Researcher: The target is an OmpA-like domain-containing protein from Weeksellaceae, possibly just one domain of it: MPPLKDQWYNFDNVNFKMGSTNQLEAGSAEQVANLVAILKAYPDAKIKIGGYTDKTGDAAVNKEISQKRADFIKGELAKAGVGAQVVSAEGYGSEFAKVPAEASDEERAADRKMAVRFTK

The starting binder is a nanobody, numbered sequentially along its chain: QVQLVESGGGLVQAGGSLRLSCAASGFTVSLQSMAWYRQAPGKEREWVAAISALGGSTKYADSVKGRFTISRDNAKNTVYLQMNSLKPEDTAVYYCYVRLFDDYWGQGTQVTVSA

Computed backbone of the complex, before any changes:
């Protein structure tokens, strides 16, 4: 069984409503609950939360929105009692986006994510 | 290295059964939502089934509900697709899928259901 360190967890169906930093689409609460369950099962695990956008819009705005989204998820984890396991929450905006801004919305969706990396 | 390796495909008569396996390495299966997709000749790849992290709640495409079962064995780091009551329209290449930071697909395993 591979170690947890350096593994990723992606919120596959966690979507914020358009333009929102604190409103999740239906079904996204299940993904937060799944992460909570993982952290409770592995109490020594530590994670970093990252927010990522596609290449559309202003880069500075995207960084700010993604930061607020990462902070929101960190807050939800703290409410569930696992906040001490969160090392950091950072918004990266479009910094790691791979799909061009002029591509279709469906293609750009691959860049829009909230992701968690285990650091310990 | 993240790797997904499917096996268990083959030729089967309609009404028969197959069990597909997806052996994973480079990540812990129980920590991820895992899925099966399939692609029939000349068609788009379509979602078939998914299993959530840890507790393993499952979801299925309508075309396979009641016939297919997704499961996993955490000790073997492996996800399964049990396919029962197979129909010719289930003929496809079946792919295992996980989304970590990036998307990862297996190479696929062919399932052919003869009349």
């Amino acid at each position: 069984m591979p170690p947890l360190k350096d593994q990723w967890y992606n919120f596959d169906n966690v979507n914020f409503k358009m333009g929102s930093t604190n409103q999740l689409e239906a079904g996204s609460a299940e993904q937060v609950a799944n992460l909570v369950a993982i952290l409770k099962a592995y109490p020594d695990a530590k994670i970093k939360i990252g927010g990522y956008t596609d290449k559309t819009g202003d880069a500075a705005v995207n960084k700010e929105i993604s930061q607020k989204r990462a902070d929101f998820i960190k807050g939800e984890l703290a409410k569930a009692g696992v906040g001490a396991q969160v090392v950091s929450a950072e918004g990266y905006g479009s910094e790691f986006a791979k799909v061009p801004a002029e591509a279709s919305d469906e293609e750009r969706a691959a860049d829009r994510k909230m992701a968690v990396r285990f650091t310990k | 290295q993240v790797q997904l390796v499917e096996s268990g495909g083959g030729l089967v008569q309609a009404g028969g059964s197959l069990r597909l396996s997806c052996a994973a390495s480079g990540f812990t299966v129980s920590l991820q939502s895992m899925a099966w997709y399939r692609q029939a000749p000349g068609k788009e790849r379509e979602w078939v089934a998914a299993i959530s992290a840890l507790g393993g709640s499952t979801k299925y495409a309508d075309s396979v509900k009641g016939r297919f079962t997704i499961s996993r064995d955490n000790a073997k780091n492996t996800v399964y697709l049990q396919m029962n009551s197979l129909k010719p329209e289930d003929t496809a290449v079946y792919y295992c899928y996980v989304r970590l930071f990036d998307d990862y697909w297996g190479q696929g395993t062919q399932v052919t259901v003869s009349a």

Where does it sit?

Modeller: All the structures and binding changes here come from computation, not measurement. The binder's CDR1 meets target Q7, W8 and I38. CDR2 lies against a target helix carrying E30, A37 and I38. CDR3 reaches from target W8 and N10 across to Y52, K98, A110 and K113.

Researcher: Take S52→M, in CDR2.

Modeller: It is predicted to be neutral. Serine only grazes target N34, while methionine rests on target V14 and E30. The pose shifts and binder T28 picks up target P2, but the extra contact brings no evident advantage, so the parent stays.

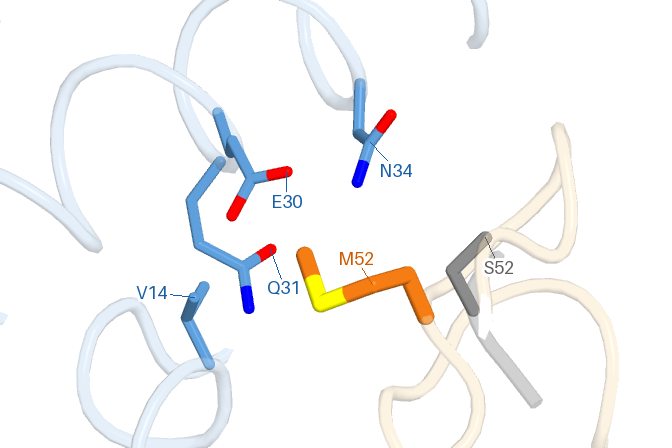
S52→M near target V14, E30 and N34, with the old side chain gray, the new one orange and target residues blue. Throughout, dashed lines are the polar contacts of just the one model drawn; some don't hold up in repeat predictions, and the text doesn't count them.

Researcher: What about Q32→F, in CDR1?

Modeller: The calculation disfavors it. Glutamine hydrogen-bonds to the backbone of target W8, and with phenylalanine no reliable pose emerges. The ring cannot make that bond, which may be the reason.

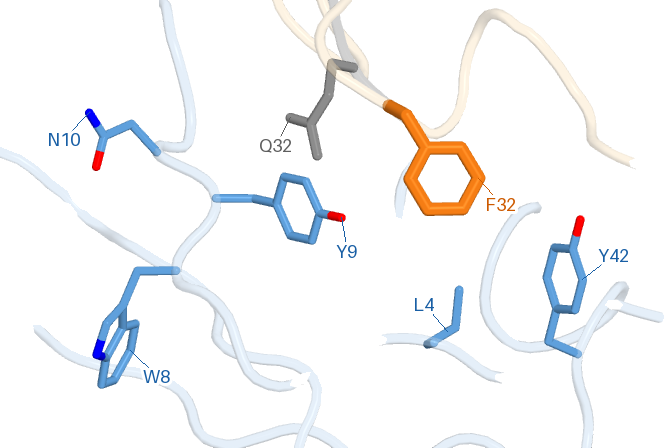
Q32→F beside target W8, Y9 and N10.

Researcher: Next is L54→I + D103→R, in CDR2 and CDR3.

Modeller: The pair ranks far higher and becomes the parent. Isoleucine covers target A37 and I38, as leucine does. Aspartate at 103 has no lasting partner, whereas the longer arginine reaches target A110. Binder K59 also gains a salt bridge to target E30, and binder R99 a hydrogen bond to the backbone of target R112. Neither mutation can be credited alone.

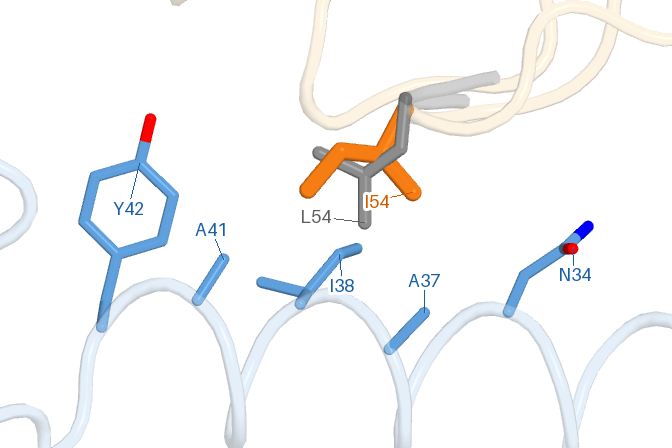
L54→I against target A37, I38 and A41.

Researcher: And L31→I, in CDR1?

Modeller: That is predicted to be beneficial, and it carries forward. Leucine touches target L4 and I38; isoleucine keeps both and adds Y42 and F118. Branching nearer the backbone seems to fit this hydrophobic patch better, even though binder S57 loses its hydrogen bond to target E30.

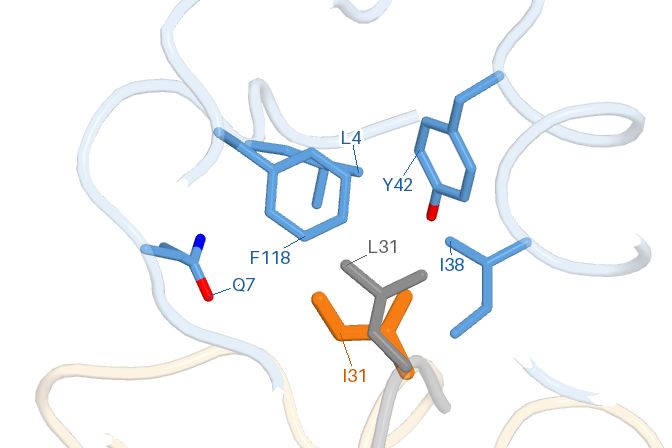
L31→I among target L4, I38, Y42 and F118.

Researcher: How does R99→K + R103→S fare in CDR3?

Modeller: It is much less likely to bind, by the model. Despite the nearby positive charge of target K113, R99 lies against target N10, D12 and N13 and hydrogen-bonds to the backbone of A109, A110 and R112. Lysine keeps only the N10 contact, and serine at 103 lets go of A110. The pose shifts, separating binder I31 from target L4 and binder I54 from target A37. Lysine probably cannot replace arginine's spread of hydrogen-bond donors, although the two mutations' effects cannot be separated.

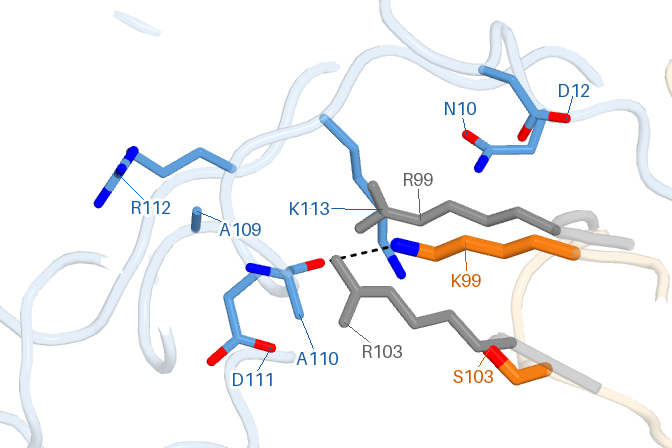
R99→K + R103→S near target N10, D12, A110 and R112.

Researcher: What happens with I54→K, in CDR2?

Modeller: It is predicted to be strongly deleterious. Isoleucine sits on target A37 and I38, while the lysine variant finds no dependable pose. Those nonpolar side chains offer a charge no partner, which plausibly explains it.

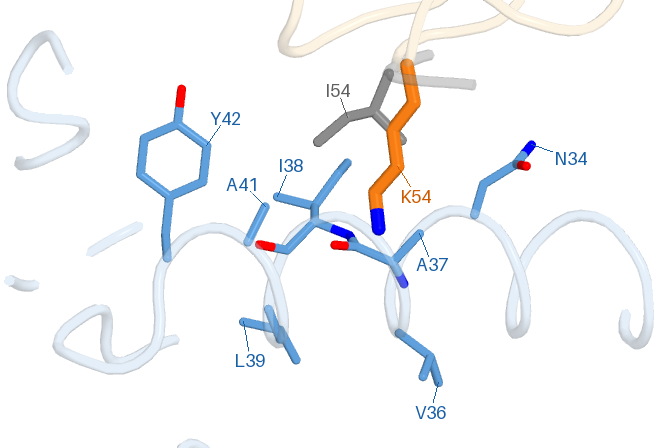
I54→K laid onto the parent's pose, by target A37, I38 and A41.

Researcher: Consider L100→Y, in CDR3.

Modeller: This step ranks far lower. Leucine's backbone hydrogen-bonds to target N10. Tyrosine gives that up, settling against target Q7 and W8 and bonding to the W8 backbone. The pose moves, and binder I31 and I54 lose target Y42 and A37, respectively. Accommodating the ring appears to disturb the wider interface.

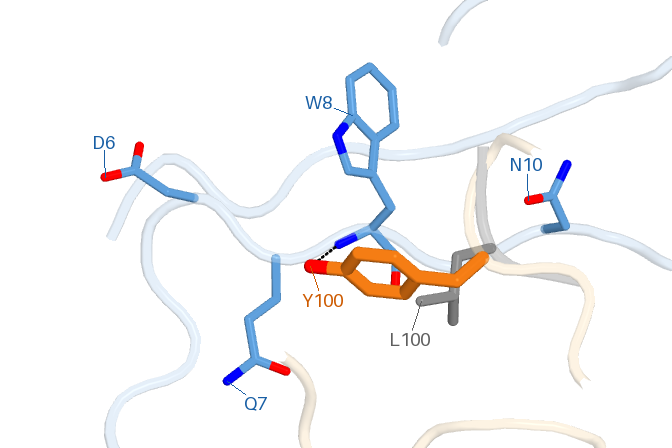
L100→Y beside target Q7, W8 and N10.

Researcher: What of Q32→R + Y97→T, in CDR1 and CDR3?

Modeller: The calculation strongly disfavors the pair. In the parent, Q32 hydrogen-bonds to target N13 and the W8 backbone, while Y97 just brushes N13. The variant has no convincing pose. Losing glutamine's bonds would fit the phenylalanine result, but the threonine could also be responsible.

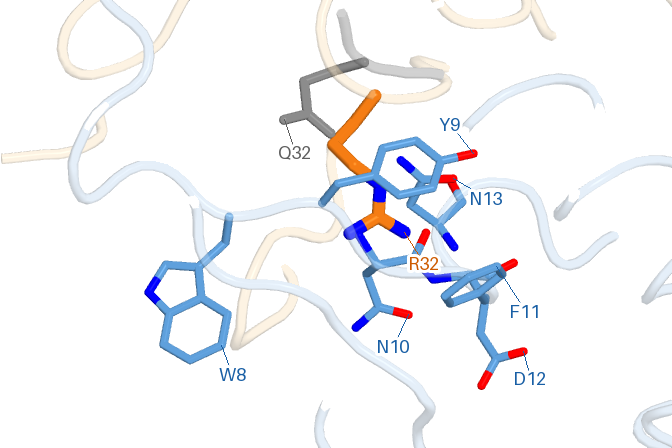
Q32→R laid onto the parent's pose, near target W8, N10 and N13.

Researcher: Take A53→P, in CDR2.

Modeller: By the model it is more likely to bind, so it joins the parent. Alanine only skims target Y9, N34 and I38; proline makes firm contact with N34 and I38. Its compact ring probably fills the gap against the helix and may also stiffen the loop.

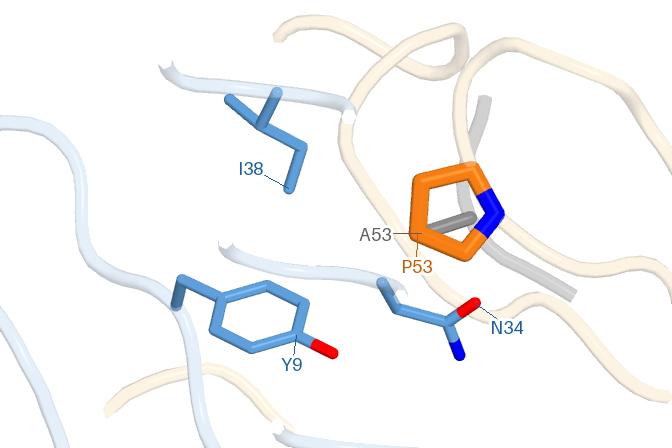
A53→P by target Y9, N34 and I38.

Researcher: And D102→S, in CDR3?

Modeller: It ranks about level with the parent, which stays. The aspartate forms a salt bridge with target K98 in the starting design, but by now has only glancing contact with K98 and K113. Serine has no consistent contact, so there seems little to lose.

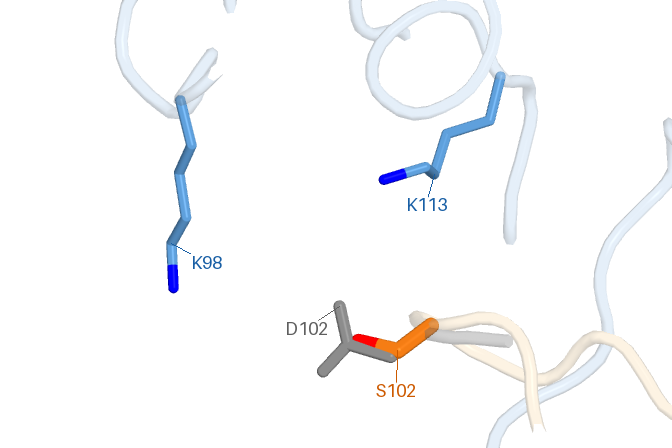
D102→S near target K98 and K113.

Researcher: How about T28→V, in CDR1?

Modeller: The mutation is predicted to be deleterious. Threonine rests on target L4 and hydrogen-bonds to target Q7 through both backbone and side chain. Valine keeps the backbone bond and touches target P2, L4 and Q7, but lacks the hydroxyl. With shapes so similar, the missing bond is the likely cost.

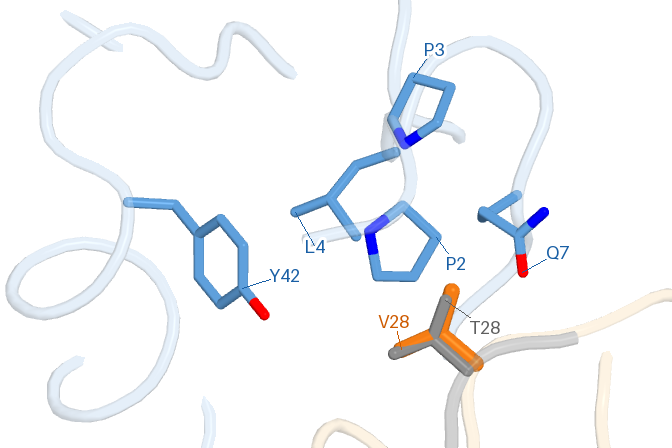
T28→V among target P2, L4 and Q7.

Researcher: What does S30→M do in the same loop?

Modeller: The calculation is essentially indifferent, and serine is retained. Methionine turns a faint contact with target Y42 into proper packing, yet the contacts do not explain why that brings no gain.

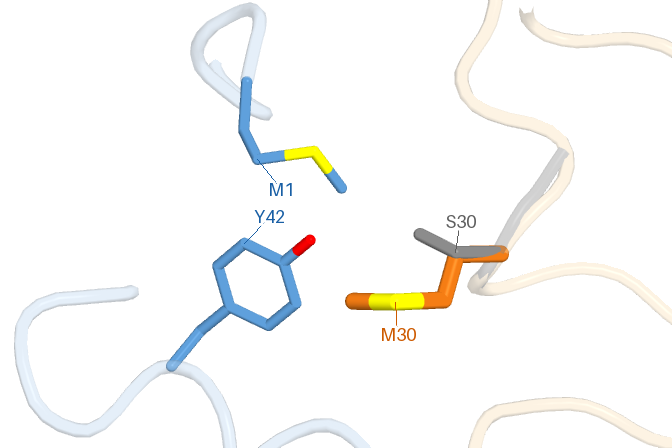
S30→M near target M1 and Y42.

Researcher: Next is L100→F, in CDR3.

Modeller: It ranks lower. Like tyrosine, phenylalanine leans on target Q7 and W8 and loses the backbone hydrogen bond to target N10. The new packing apparently does not make up for it.

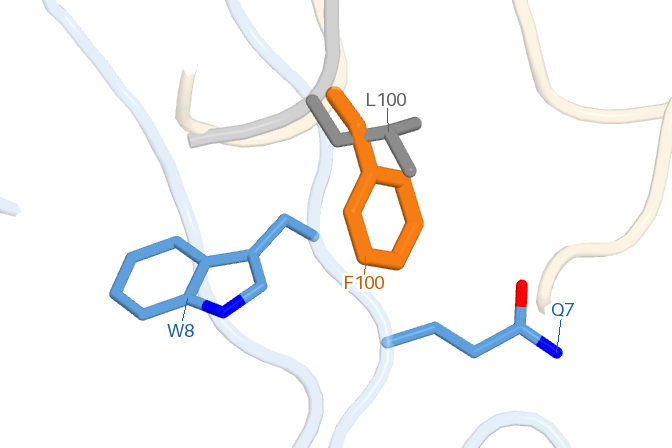
L100→F beside target Q7 and W8.

Researcher: And its neighbor, F101→N?

Modeller: That variant is far less likely to bind, by the model. Phenylalanine nestles against target W8, Y52 and K113. Asparagine keeps the backbone hydrogen bond to K113 but packs only against W8, and binder R99 loses its bond to target R112. A small polar group seems a poor substitute among two aromatic rings and a lysine's hydrocarbon stem.

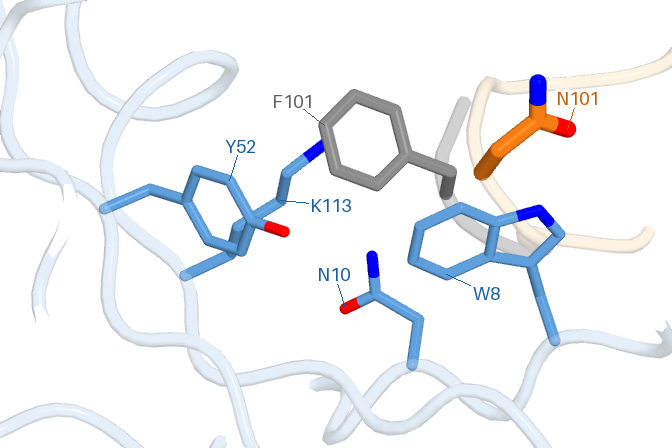
F101→N among target W8, Y52 and K113.

Researcher: What about T28→P, in CDR1?

Modeller: It is heavily disfavored by the calculation. Proline still touches target Q7 but loses both hydrogen bonds to it, along with the target L4 contact. It has neither a hydroxyl nor a backbone NH, which may be why it fares worse than valine.

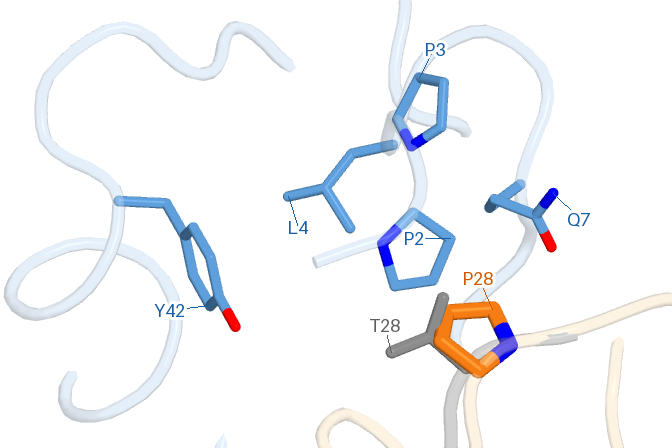
T28→P near target L4 and Q7.

Researcher: Consider P53→W, in CDR2.

Modeller: The prediction is that it is strongly deleterious. Tryptophan keeps proline's contacts with target N34 and I38 and extends to A37 and A41, but binder I54 loses target I38. The large ring probably crowds its neighbor out of place.

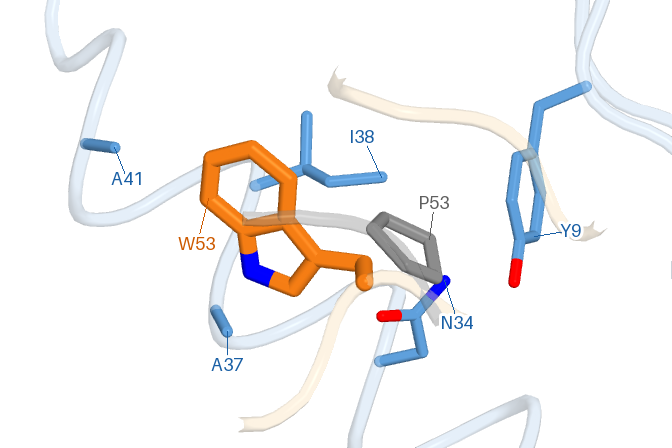
P53→W against target N34, A37, I38 and A41.

Researcher: How does L100→A fare in CDR3?

Modeller: The calculation disfavors it. Alanine preserves the backbone bond to target N10 and touches target W8, but binder R99 loses its bond to target R112. So the N10 bond alone is not enough. Leucine may help shape the loop, though the contacts do not show how.

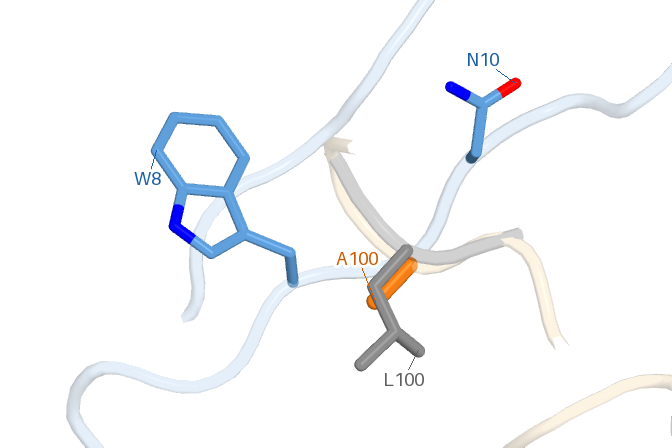
L100→A near target W8 and N10.

Researcher: And F27→R + P53→V, in CDR1 and CDR2?

Modeller: Together they rank far lower. In the parent, F27 scarcely meets target Q7, while P53 sits against target N34 and I38; the variant yields no trustworthy pose. Phenylalanine at 27 often supports CDR1 from within, and valine lacks proline's rigidity, so either mutation could be the cause.

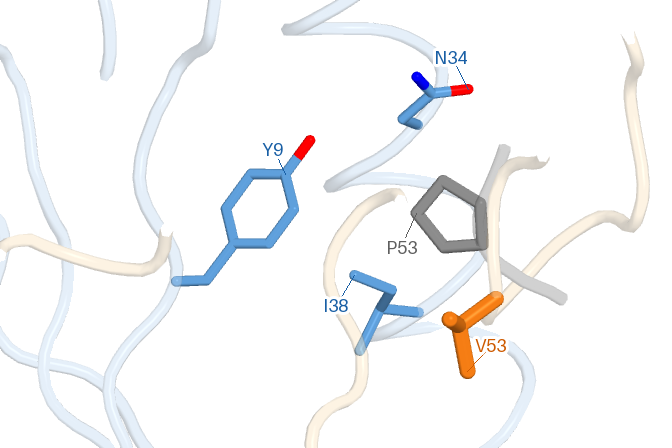
P53→V laid onto the parent's pose, by target Y9, N34 and I38.

Researcher: Which design comes out best overall?

Modeller: The one carrying L31→I + A53→P + L54→I + D103→R. It ranks far above the start, and its predicted interface is confident: QVQLVESGGGLVQAGGSLRLSCAASGFTVSIQSMAWYRQAPGKEREWVAAISPIGGSTKYADSVKGRFTISRDNAKNTVYLQMNSLKPEDTAVYYCYVRLFDRYWGQGTQVTVSA

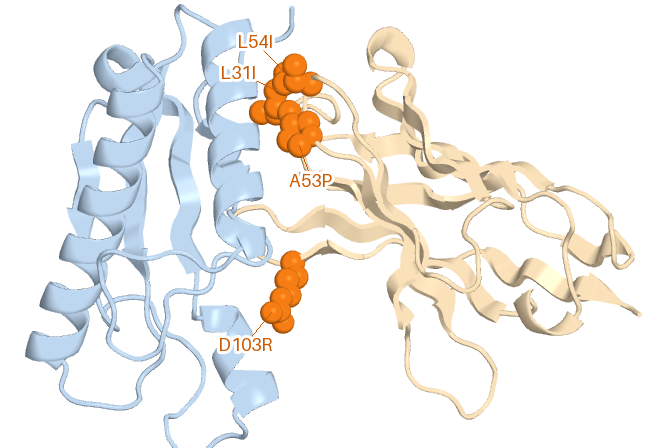
The final complex, with the target pale blue, the binder pale orange and side chains that differ from the start as orange spheres.

Researcher: What does this target want from a binder?

Modeller: The predictions favor closely fitting nonpolar side chains along its helix and the adjoining hydrophobic patch. That means isoleucine at binder 31 against target L4, I38, Y42 and F118, compact proline at 53 against N34 and I38, and an aliphatic residue such as isoleucine at 54 against A37, I38 and A41.

Along the target strand, they favor hydrogen bonds: binder T28 to target Q7, binder Q32 to the target W8 backbone, and the backbone of binder L100 to target N10. Binder 101 suits an aromatic ring against target W8, Y52 and K113. The best design also has arginines at 99 and 103 reaching the target's A110 region, and K59 paired with target E30, though their individual contributions are not isolated.

The predictions argue against charge at binder 54, a bulky ring at 53 or 32, a small polar residue at 101, losing the hydroxyl at 28, and replacing L100 with an aromatic or alanine. Methionine at 30 or 52 and serine at 102 make little predicted difference. Added contact is not favored here when it displaces a hydrogen bond or a well-placed neighbor.